Mutating a nanobody against a Porphyromonas macacae epimerase/dehydratase

The target was an NAD-dependent epimerase/dehydratase family protein from Porphyromonas macacae, possibly a single domain of it: MLNATTKRVLITGASGFIGGYLAEEAYKRGYEVWVAVRKNSNRSRLTQPGLHFIEIDYRSEEAVARLANEAAPTTGEPAWHYVIHNAGITKAKDAKEFVRINAEQTGRFACGLAAAAVPPELFLLMSSMGSYGPPAGAHEPLKSSQQQKPANAYGKSKLLSEREVAGSGLPYIILQPTGVYGRRPGLSPEPASHRQRF

The starting nanobody, numbered sequentially along the chain, was: DVQLQESGGGSVQAGGSLTLSCTASGLNGRRYILGWYRQAPGKERELIATIYHNGVTNYKDSVQGRFIITRDNTGDNTKSTVTLQMNRLKPEDTAVYYCNTEDRYTLEQTWGQGTRVTVSS

Predicted structure:
Amino acid sequence: MLNATTKRVLITGASGFIGGYLAEEAYKRGYEVWVAVRKNSNRSRLTQPGLHFIEIDYRSEEAVARLANEAAPTTGEPAWHYVIHNAGITKAKDAKEFVRINAEQTGRFACGLAAAAVPPELFLLMSSMGSYGPPAGAHEPLKSSQQQKPANAYGKSKLLSEREVAGSGLPYIILQPTGVYGRRPGLSPEPASHRQRF
Amino acid sequence: DVQLQESGGGSVQAGGSLTLSCTASGLNGRRYILGWYRQAPGKERELIATIYHNGVTNYKDSVQGRFIITRDNTGDNTKSTVTLQMNRLKPEDTAVYYCNTEDRYTLEQTWGQGTRVTVSS
């Protein structure tokens, strides 16, 4: 029998609806599925047998690289052939938190994976997920500057995350699910979210 | 504040080479993307090469394979020397070349004064 190798997929933000769907689809397609979760994450959608759980330390590129090297098999293959980065926040009380979580942590994650002994073959960034976030009426002021600040900071943070991935050195794809019609359960068609990306 | 000093411009015959140099000080190394732009007479300033803290580079298609950007972060990453080695120069490379930094989170840019490169046929 020839040398077929099971491909490994790491999915961040896997405890949410979209992340759970991605994990299920990857499992059905025969991947070895790894999911990045926080200690207290809701795991109700993560019931596939053989699922691997991991915590990612986004504090430094070096910590990410070390984790990838520790998770890698002894065969010389990467820890994960494919990484789907879905983690991020859509709400914060401080605009700097959007940049820190969505852009800075994404950048350290991607660059850390790029610095691993055997980097992933493809890094996929889930961008514009927040296009299904606050409605257009979120500009209505109760305390208008505070409300608009998180919404404006969110969009800016997603654009910065795309730039971080582009500068990481990894082969990458940036997905912006902004079309008029969506096929994903729980996603609405959002024509205002459709945008060309670099 | 980030301060930029460029050097190395001049005139050269087509097919020749030049090396531009830029010293950047006041950096927070991981935060800043360094690069070179150029502006030909009557044209918009255009990005031609960038280099990240980890050595990752990007090039405009028209200079890919001919130009080489490098970055030397001697010491503590608060000072960098960025070079642009320009090979197989063509008359259409004639421009003022600018060293540039971009803060990758605020998108604020800092520019050098520019150095003139003239390529004659």

Nothing was measured in a lab, and every structure and effect described here came from computation.

The starting design was the first reference. L107G removed a CDR3 side chain that lay against the target's Leu160 and Arg163. The predicted outcome was a large loss of affinity. The variant could not be placed reliably on the target, probably because glycine left nothing to cover the leucine and the hydrocarbon stem of the arginine.

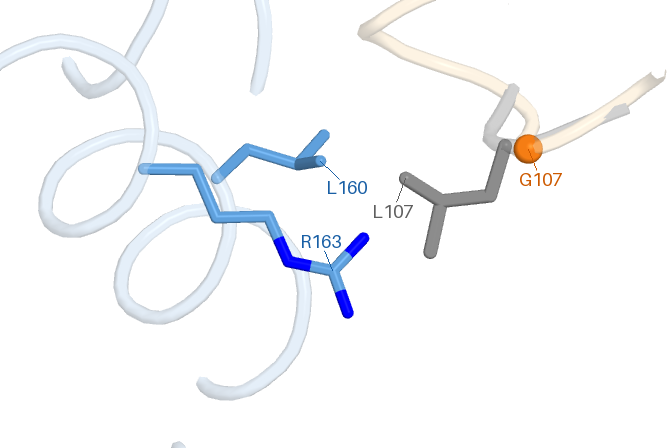
L107G beside the target's Leu160 and Arg163, with the old side chain gray, the new one orange and target residues blue. Only one of the repeated predictions is pictured each time, with dashes for its possible hydrogen bonds; the description keeps to bonds found in a majority of the models.

R30G replaced a CDR1 arginine that sat near a like charge, the target's Arg108. Predicted affinity worsened, and no dependable binding position emerged. Relieving repulsion might have been expected to help, so that contact did not explain the result.

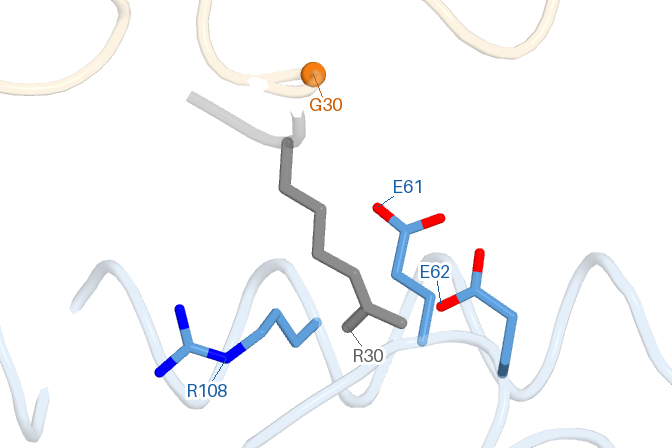
R30G with the target's Glu61, Glu62 and Arg108.

Y32K/Y105F changed two tyrosines. Tyr32 in CDR1 had no lasting contact, while Tyr105 in CDR3 rested on the target's Val99, Ala103, Glu104 and Glu164. In the reference, the pair appeared highly unfavorable to predicted binding. The modelled complex was uncertain, and the effects of the two mutations could not be separated.

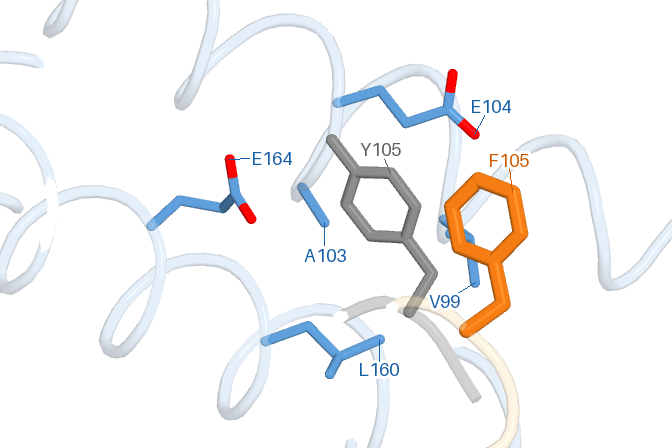
Y105F, laid onto the earlier design's pose, with the target's Val99, Ala103, Glu104, Leu160 and Glu164.

Y52D/Y105T replaced the same CDR3 tyrosine along with Tyr52 in CDR2, which lay over the target's Gly167. This variant was predicted to bind much worse and found no convincing position. Trading two broad rings for short polar groups plausibly cost buried surface at either site or both.

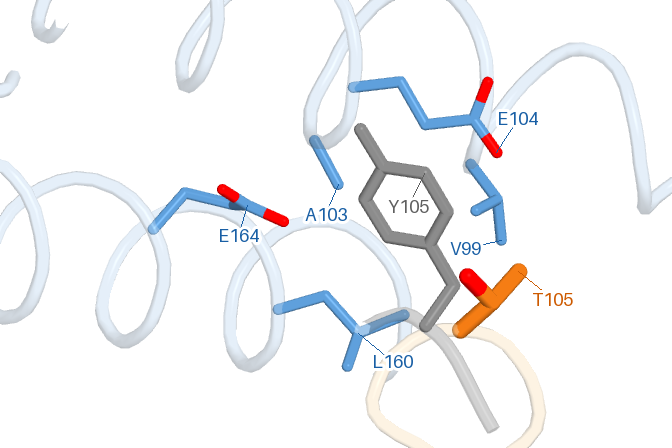
Y105T with the target's Val99, Ala103, Glu104, Leu160 and Glu164.

H53Y/Y105F removed the Tyr105 hydroxyl and replaced His53 in CDR2, a hydrogen-bond partner of the target's Glu61. The calculation gave a large loss of affinity, with no trustworthy complex. Tyrosine may have been too long to reproduce the histidine's bond, though the mutation was not tested alone.

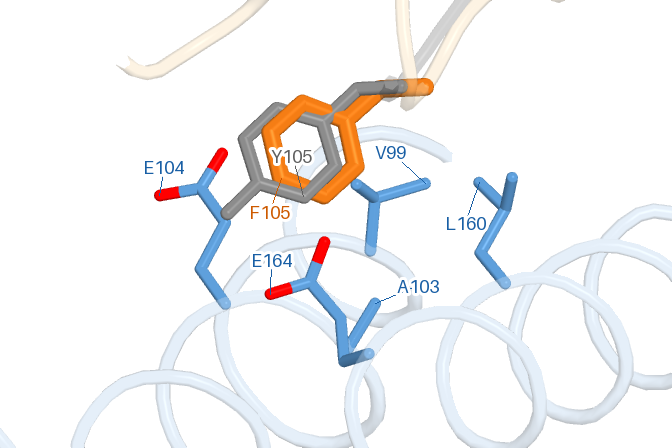
Y105F against the target's Val99, Ala103, Glu104, Leu160 and Glu164.

R104Y replaced the CDR3 arginine that formed a salt bridge with the target's Glu164. Predicted affinity fell sharply, and the binder's placement became unreliable. A neutral ring cannot balance a carboxylate, which suggested that the charge pair mattered.

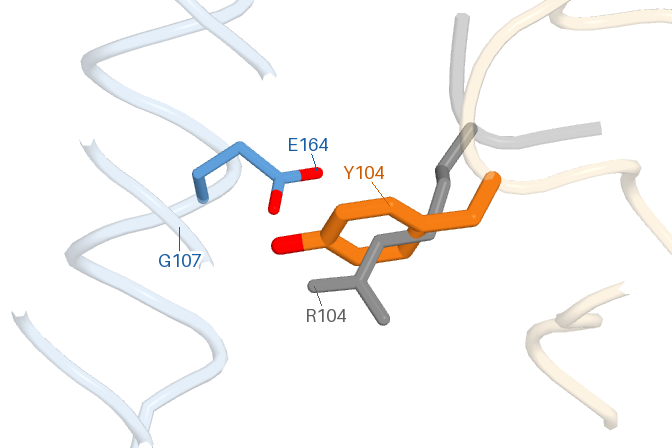
R104Y, laid onto the earlier design's pose, with the target's Gly107 and Glu164.

N54S shortened a CDR2 residue that only grazed the target's Cys111, Gly167 and Ser168. The mutation appeared unfavorable to predicted binding and left no well-defined complex. Such faint contacts explained little, although the asparagine amide might have reached backbone groups that serine could not.

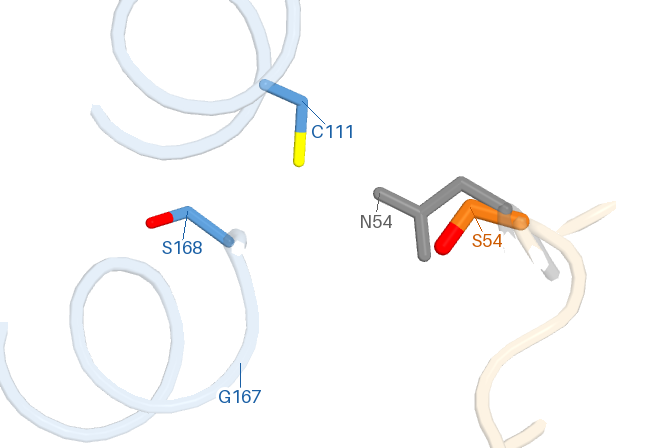
N54S, laid onto the earlier design's pose, with the target's Cys111, Gly167 and Ser168.

E102Q/L107D altered two CDR3 neighbors of the target's Arg163. Glu102 formed a salt bridge with it, and Leu107 leaned on both it and Leu160. The variant was expected to bind worse, and its position was unresolved. Moving the negative charge to position 107 apparently did not make up for losing the original ion pair and nonpolar contact.

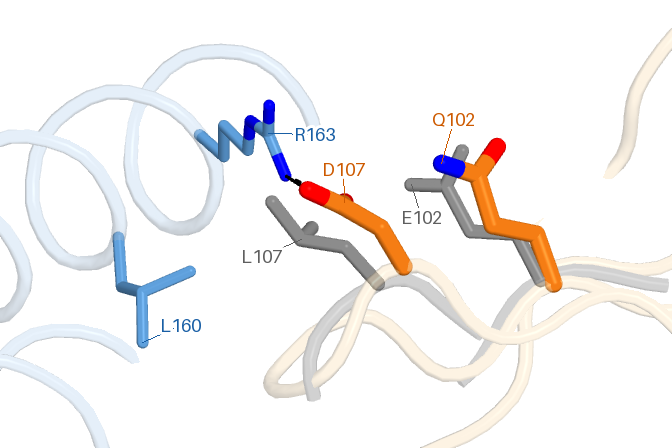
E102Q/L107D with the target's Leu160 and Arg163.

T57P/N58F changed two CDR2 residues, neither in steady contact with the target. The predicted outcome was a large gain of affinity, and this variant became the reference. The binder shifted, Phe58 settled on the target's Ala166 and Gly167, and the binder's Tyr52 gained a hydrogen bond to the backbone of the target's Arg163. Such small residues leave a shallow surface that a flat ring can cover. Pro57 made no lasting contact but may have stiffened the backbone, so credit could not be divided.

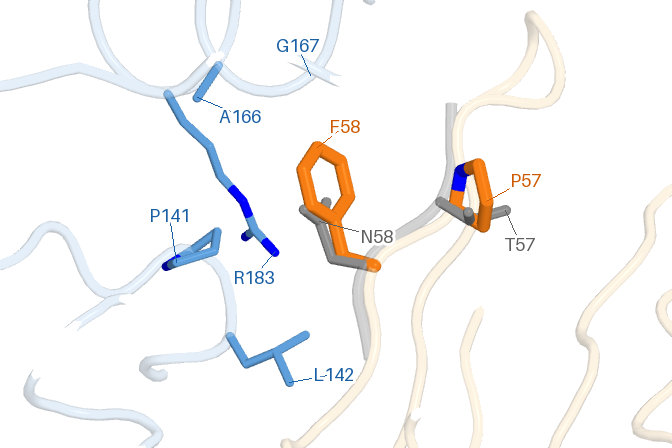
T57P/N58F, with the old binder laid onto the new pose, near the target's Pro141, Leu142, Ala166, Gly167 and Arg183.

G29V/Y105F changed a CDR1 glycine with no steady contact, together with Tyr105, which in this reference also hydrogen-bonded to the target's Glu164. Predicted affinity improved, and both mutations were carried forward. Phe105 kept the packing on Val99, Ala103, Glu104 and Glu164 without that bond, Val29 made no regular contact, and the binder's Arg30 lost a salt bridge with the target's Glu62. These contacts did not account for the gain. Y105F was evidently tolerated here, which cast suspicion on its partner mutations in the earlier variants.

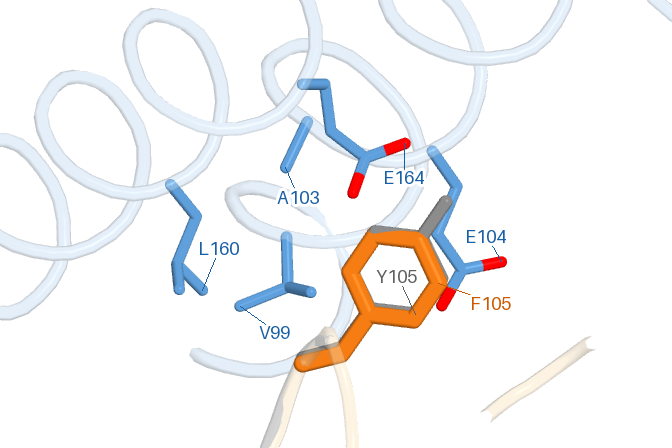
Y105F beside the target's Val99, Ala103, Glu104, Leu160 and Glu164.

R30F/R104A removed two arginines, Arg30 now paired with the target's Glu61 and Arg104 with its Glu164. The combination looked strongly unfavorable to predicted binding, and no credible complex was obtained. Losing both salt bridges was a likely cause, in line with the single mutations at these positions.

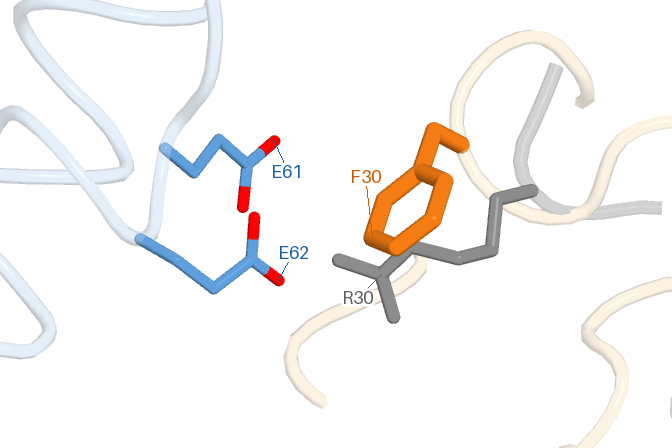
R30F, laid onto the earlier design's pose, with the target's Glu61 and Glu62.

F58N/F105Y restored two starting residues. In the reference, Phe58 covered the target's Pro141 and Gly167, and Phe105 its patch around Val99 and Ala103. The variant was predicted to bind worse. The binder moved and Asn58 made no steady contact. Tyr105 regained its hydrogen bond to Glu164, Arg30 again paired with the target's Glu62, and His53 packed against its Glu61. At least one phenylalanine therefore seemed to be worth more than those recovered contacts.

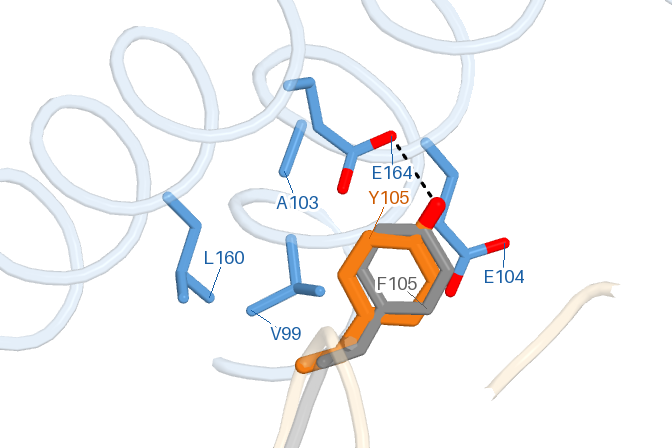
F105Y with the target's Val99, Ala103, Glu104, Leu160 and Glu164.

N28D added a negative charge at a CDR1 position with no regular target contact. The calculation showed essentially no change in affinity, and the reference was kept. Asp28 likewise stayed clear of the target. The salt bridge from the binder's Arg30 to the target's Glu61 disappeared, suggesting that this particular pairing was dispensable.

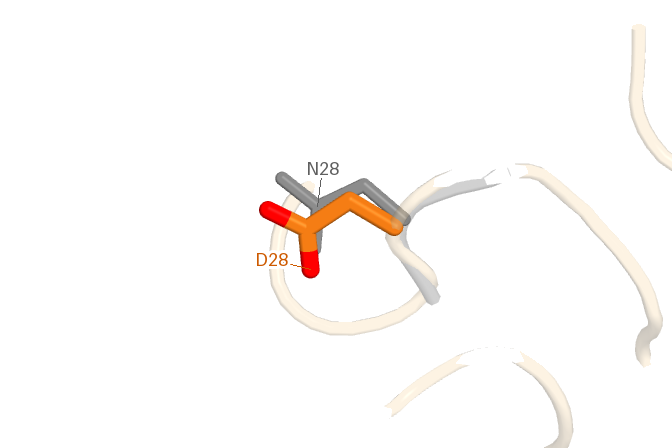
N28D, with no target residue close enough to be drawn.

H53K replaced the histidine that hydrogen-bonded to the target's Glu61. Predicted affinity worsened greatly. Lys53 did form a salt bridge with Glu61, so the contacts alone did not explain the drop. Perhaps the site needed histidine's compact ring, and a flexible charged chain paid too much to shed water and hold still.

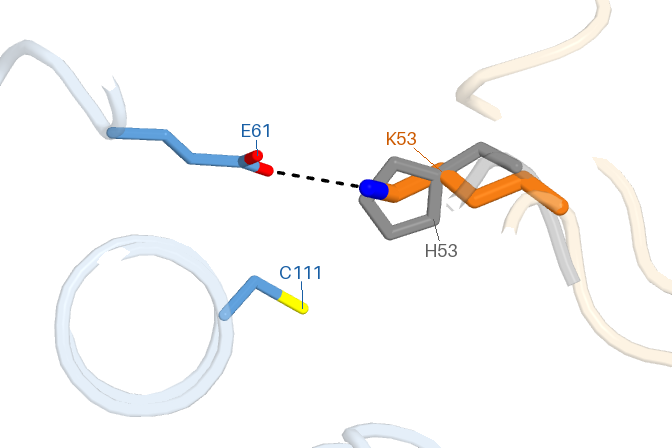
H53K with the target's Glu61 and Cys111.

H53Y/F58T changed that histidine along with the ring lying on the target's Pro141 and Gly167. The pair appeared very unfavorable to predicted binding, and the binder had no reliable placement. Either mutation could have been responsible, but predicted affinity had now dropped steeply in every variant lacking His53.

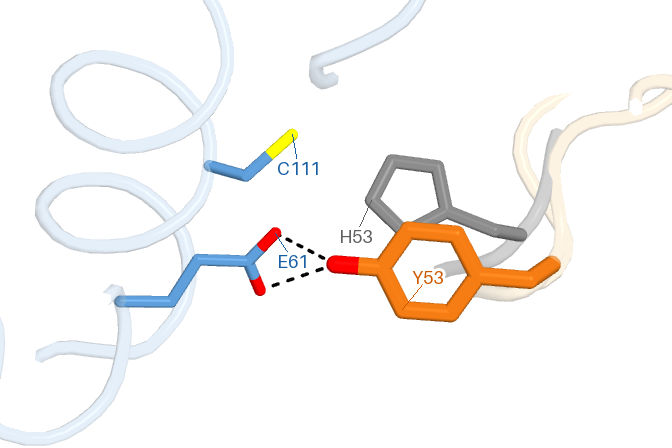
H53Y with the target's Glu61 and Cys111.

R30L/Y52V replaced the arginine paired with the target's Glu61 and the tyrosine over its Gly167. The variant was modelled as a weaker binder. Leu30 made no lasting contact, Val52 touched the target's His139 instead of Gly167, and the binder's Phe58 left the target's Pro141. Valine was probably too small to cover the tyrosine's site, though losing the arginine could also have contributed.

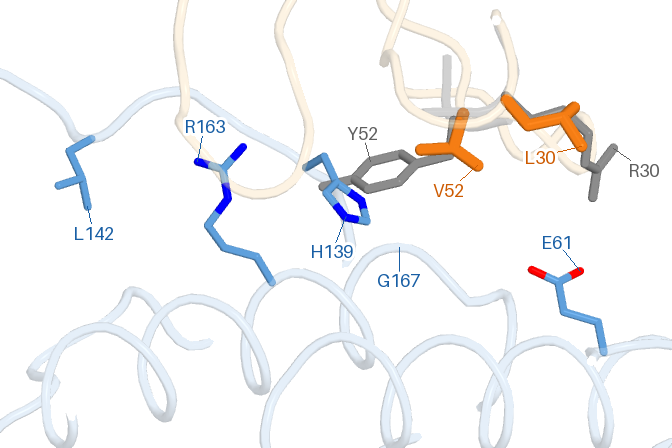
R30L/Y52V with the target's Glu61, His139, Leu142, Arg163 and Gly167.

Y52W enlarged the ring resting on the target's Gly167. The predicted outcome was a large gain of affinity, making this variant the reference. Trp52 spread over Arg163, Glu164 and Gly167, although the binder's Phe58 lost touch with the target's Pro141. The mutation came alone, so the credit was its own. Glycine leaves an opening on a helix surface, and the wider indole probably filled it while covering the neighboring side-chain stems.

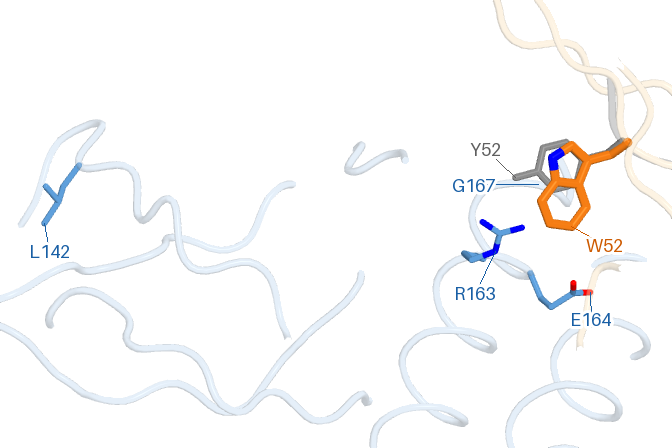
Y52W with the target's Leu142, Arg163, Glu164 and Gly167.

R31L/W52P changed a CDR1 arginine that just brushed the target's Glu104, and the tryptophan spanning its Arg163, Glu164 and Gly167. Predicted affinity dropped steeply. The binder shifted, Leu31 had no steady contact, and Pro52 scarcely reached Gly167, while Arg30 gained a salt bridge with the target's Glu62. Losing the indole's surface was the likeliest cause, although it was not isolated.

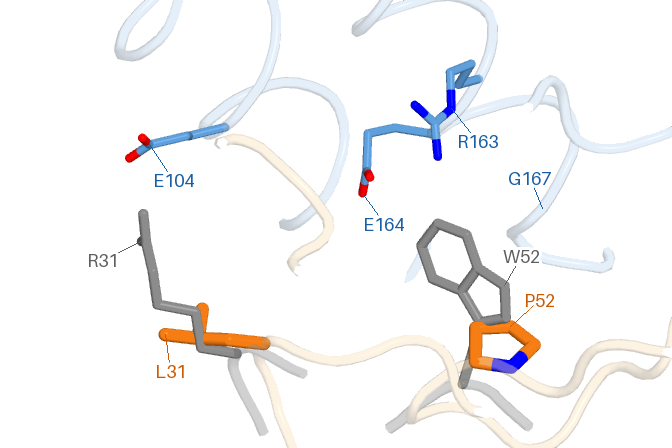
R31L/W52P with the target's Glu104, Arg163, Glu164 and Gly167.

The best design overall carried G29V/Y52W/T57P/N58F/Y105F. It had a confidently modelled interface and was predicted to bind far better than the start: DVQLQESGGGSVQAGGSLTLSCTASGLNVRRYILGWYRQAPGKERELIATIWHNGVPFYKDSVQGRFIITRDNTGDNTKSTVTLQMNRLKPEDTAVYYCNTEDRFTLEQTWGQGTRVTVSS

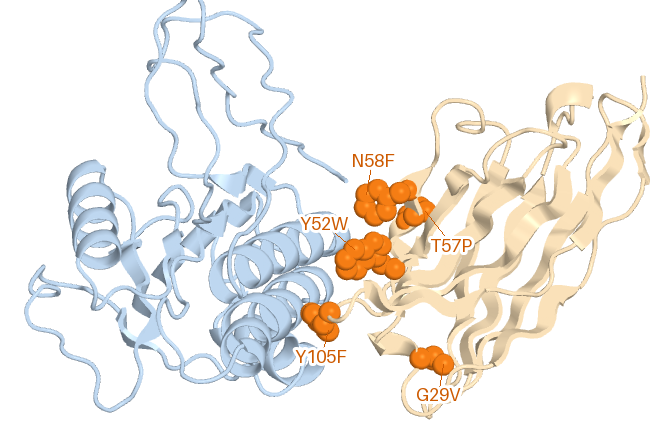
The whole final complex, with the target pale blue, the binder pale orange and side chains that differ from the start shown as orange spheres.

The predictions favored a binder that laid aromatic rings on the target's mostly helical surface. The clearest preference was tryptophan at binder position 52, over the target's Arg163, Glu164 and Gly167. Phenylalanines at 58, by Gly167, and at 105, by Val99 and Ala103, were also favored, though neither was tested alone. Leucine at 107 covered the target's Leu160, and the untested Val56 rested on its Gly169.

Around that packing, the predictions favored matched polar partners: the binder's Arg104 with the target's Glu164, Glu102 with Arg163, His53 with Glu61, and Asn54, which in the best design hydrogen-bonded to the backbone of Gly167 and Ser168. Arginine was also preferred at binder position 30, near the target's Glu61 and Glu62, although its individual salt bridges seemed expendable. The changes to avoid, by these predictions, were shrinking the packing residues, neutralizing the CDR3 charge pairs and replacing His53, even with a residue able to form a salt bridge.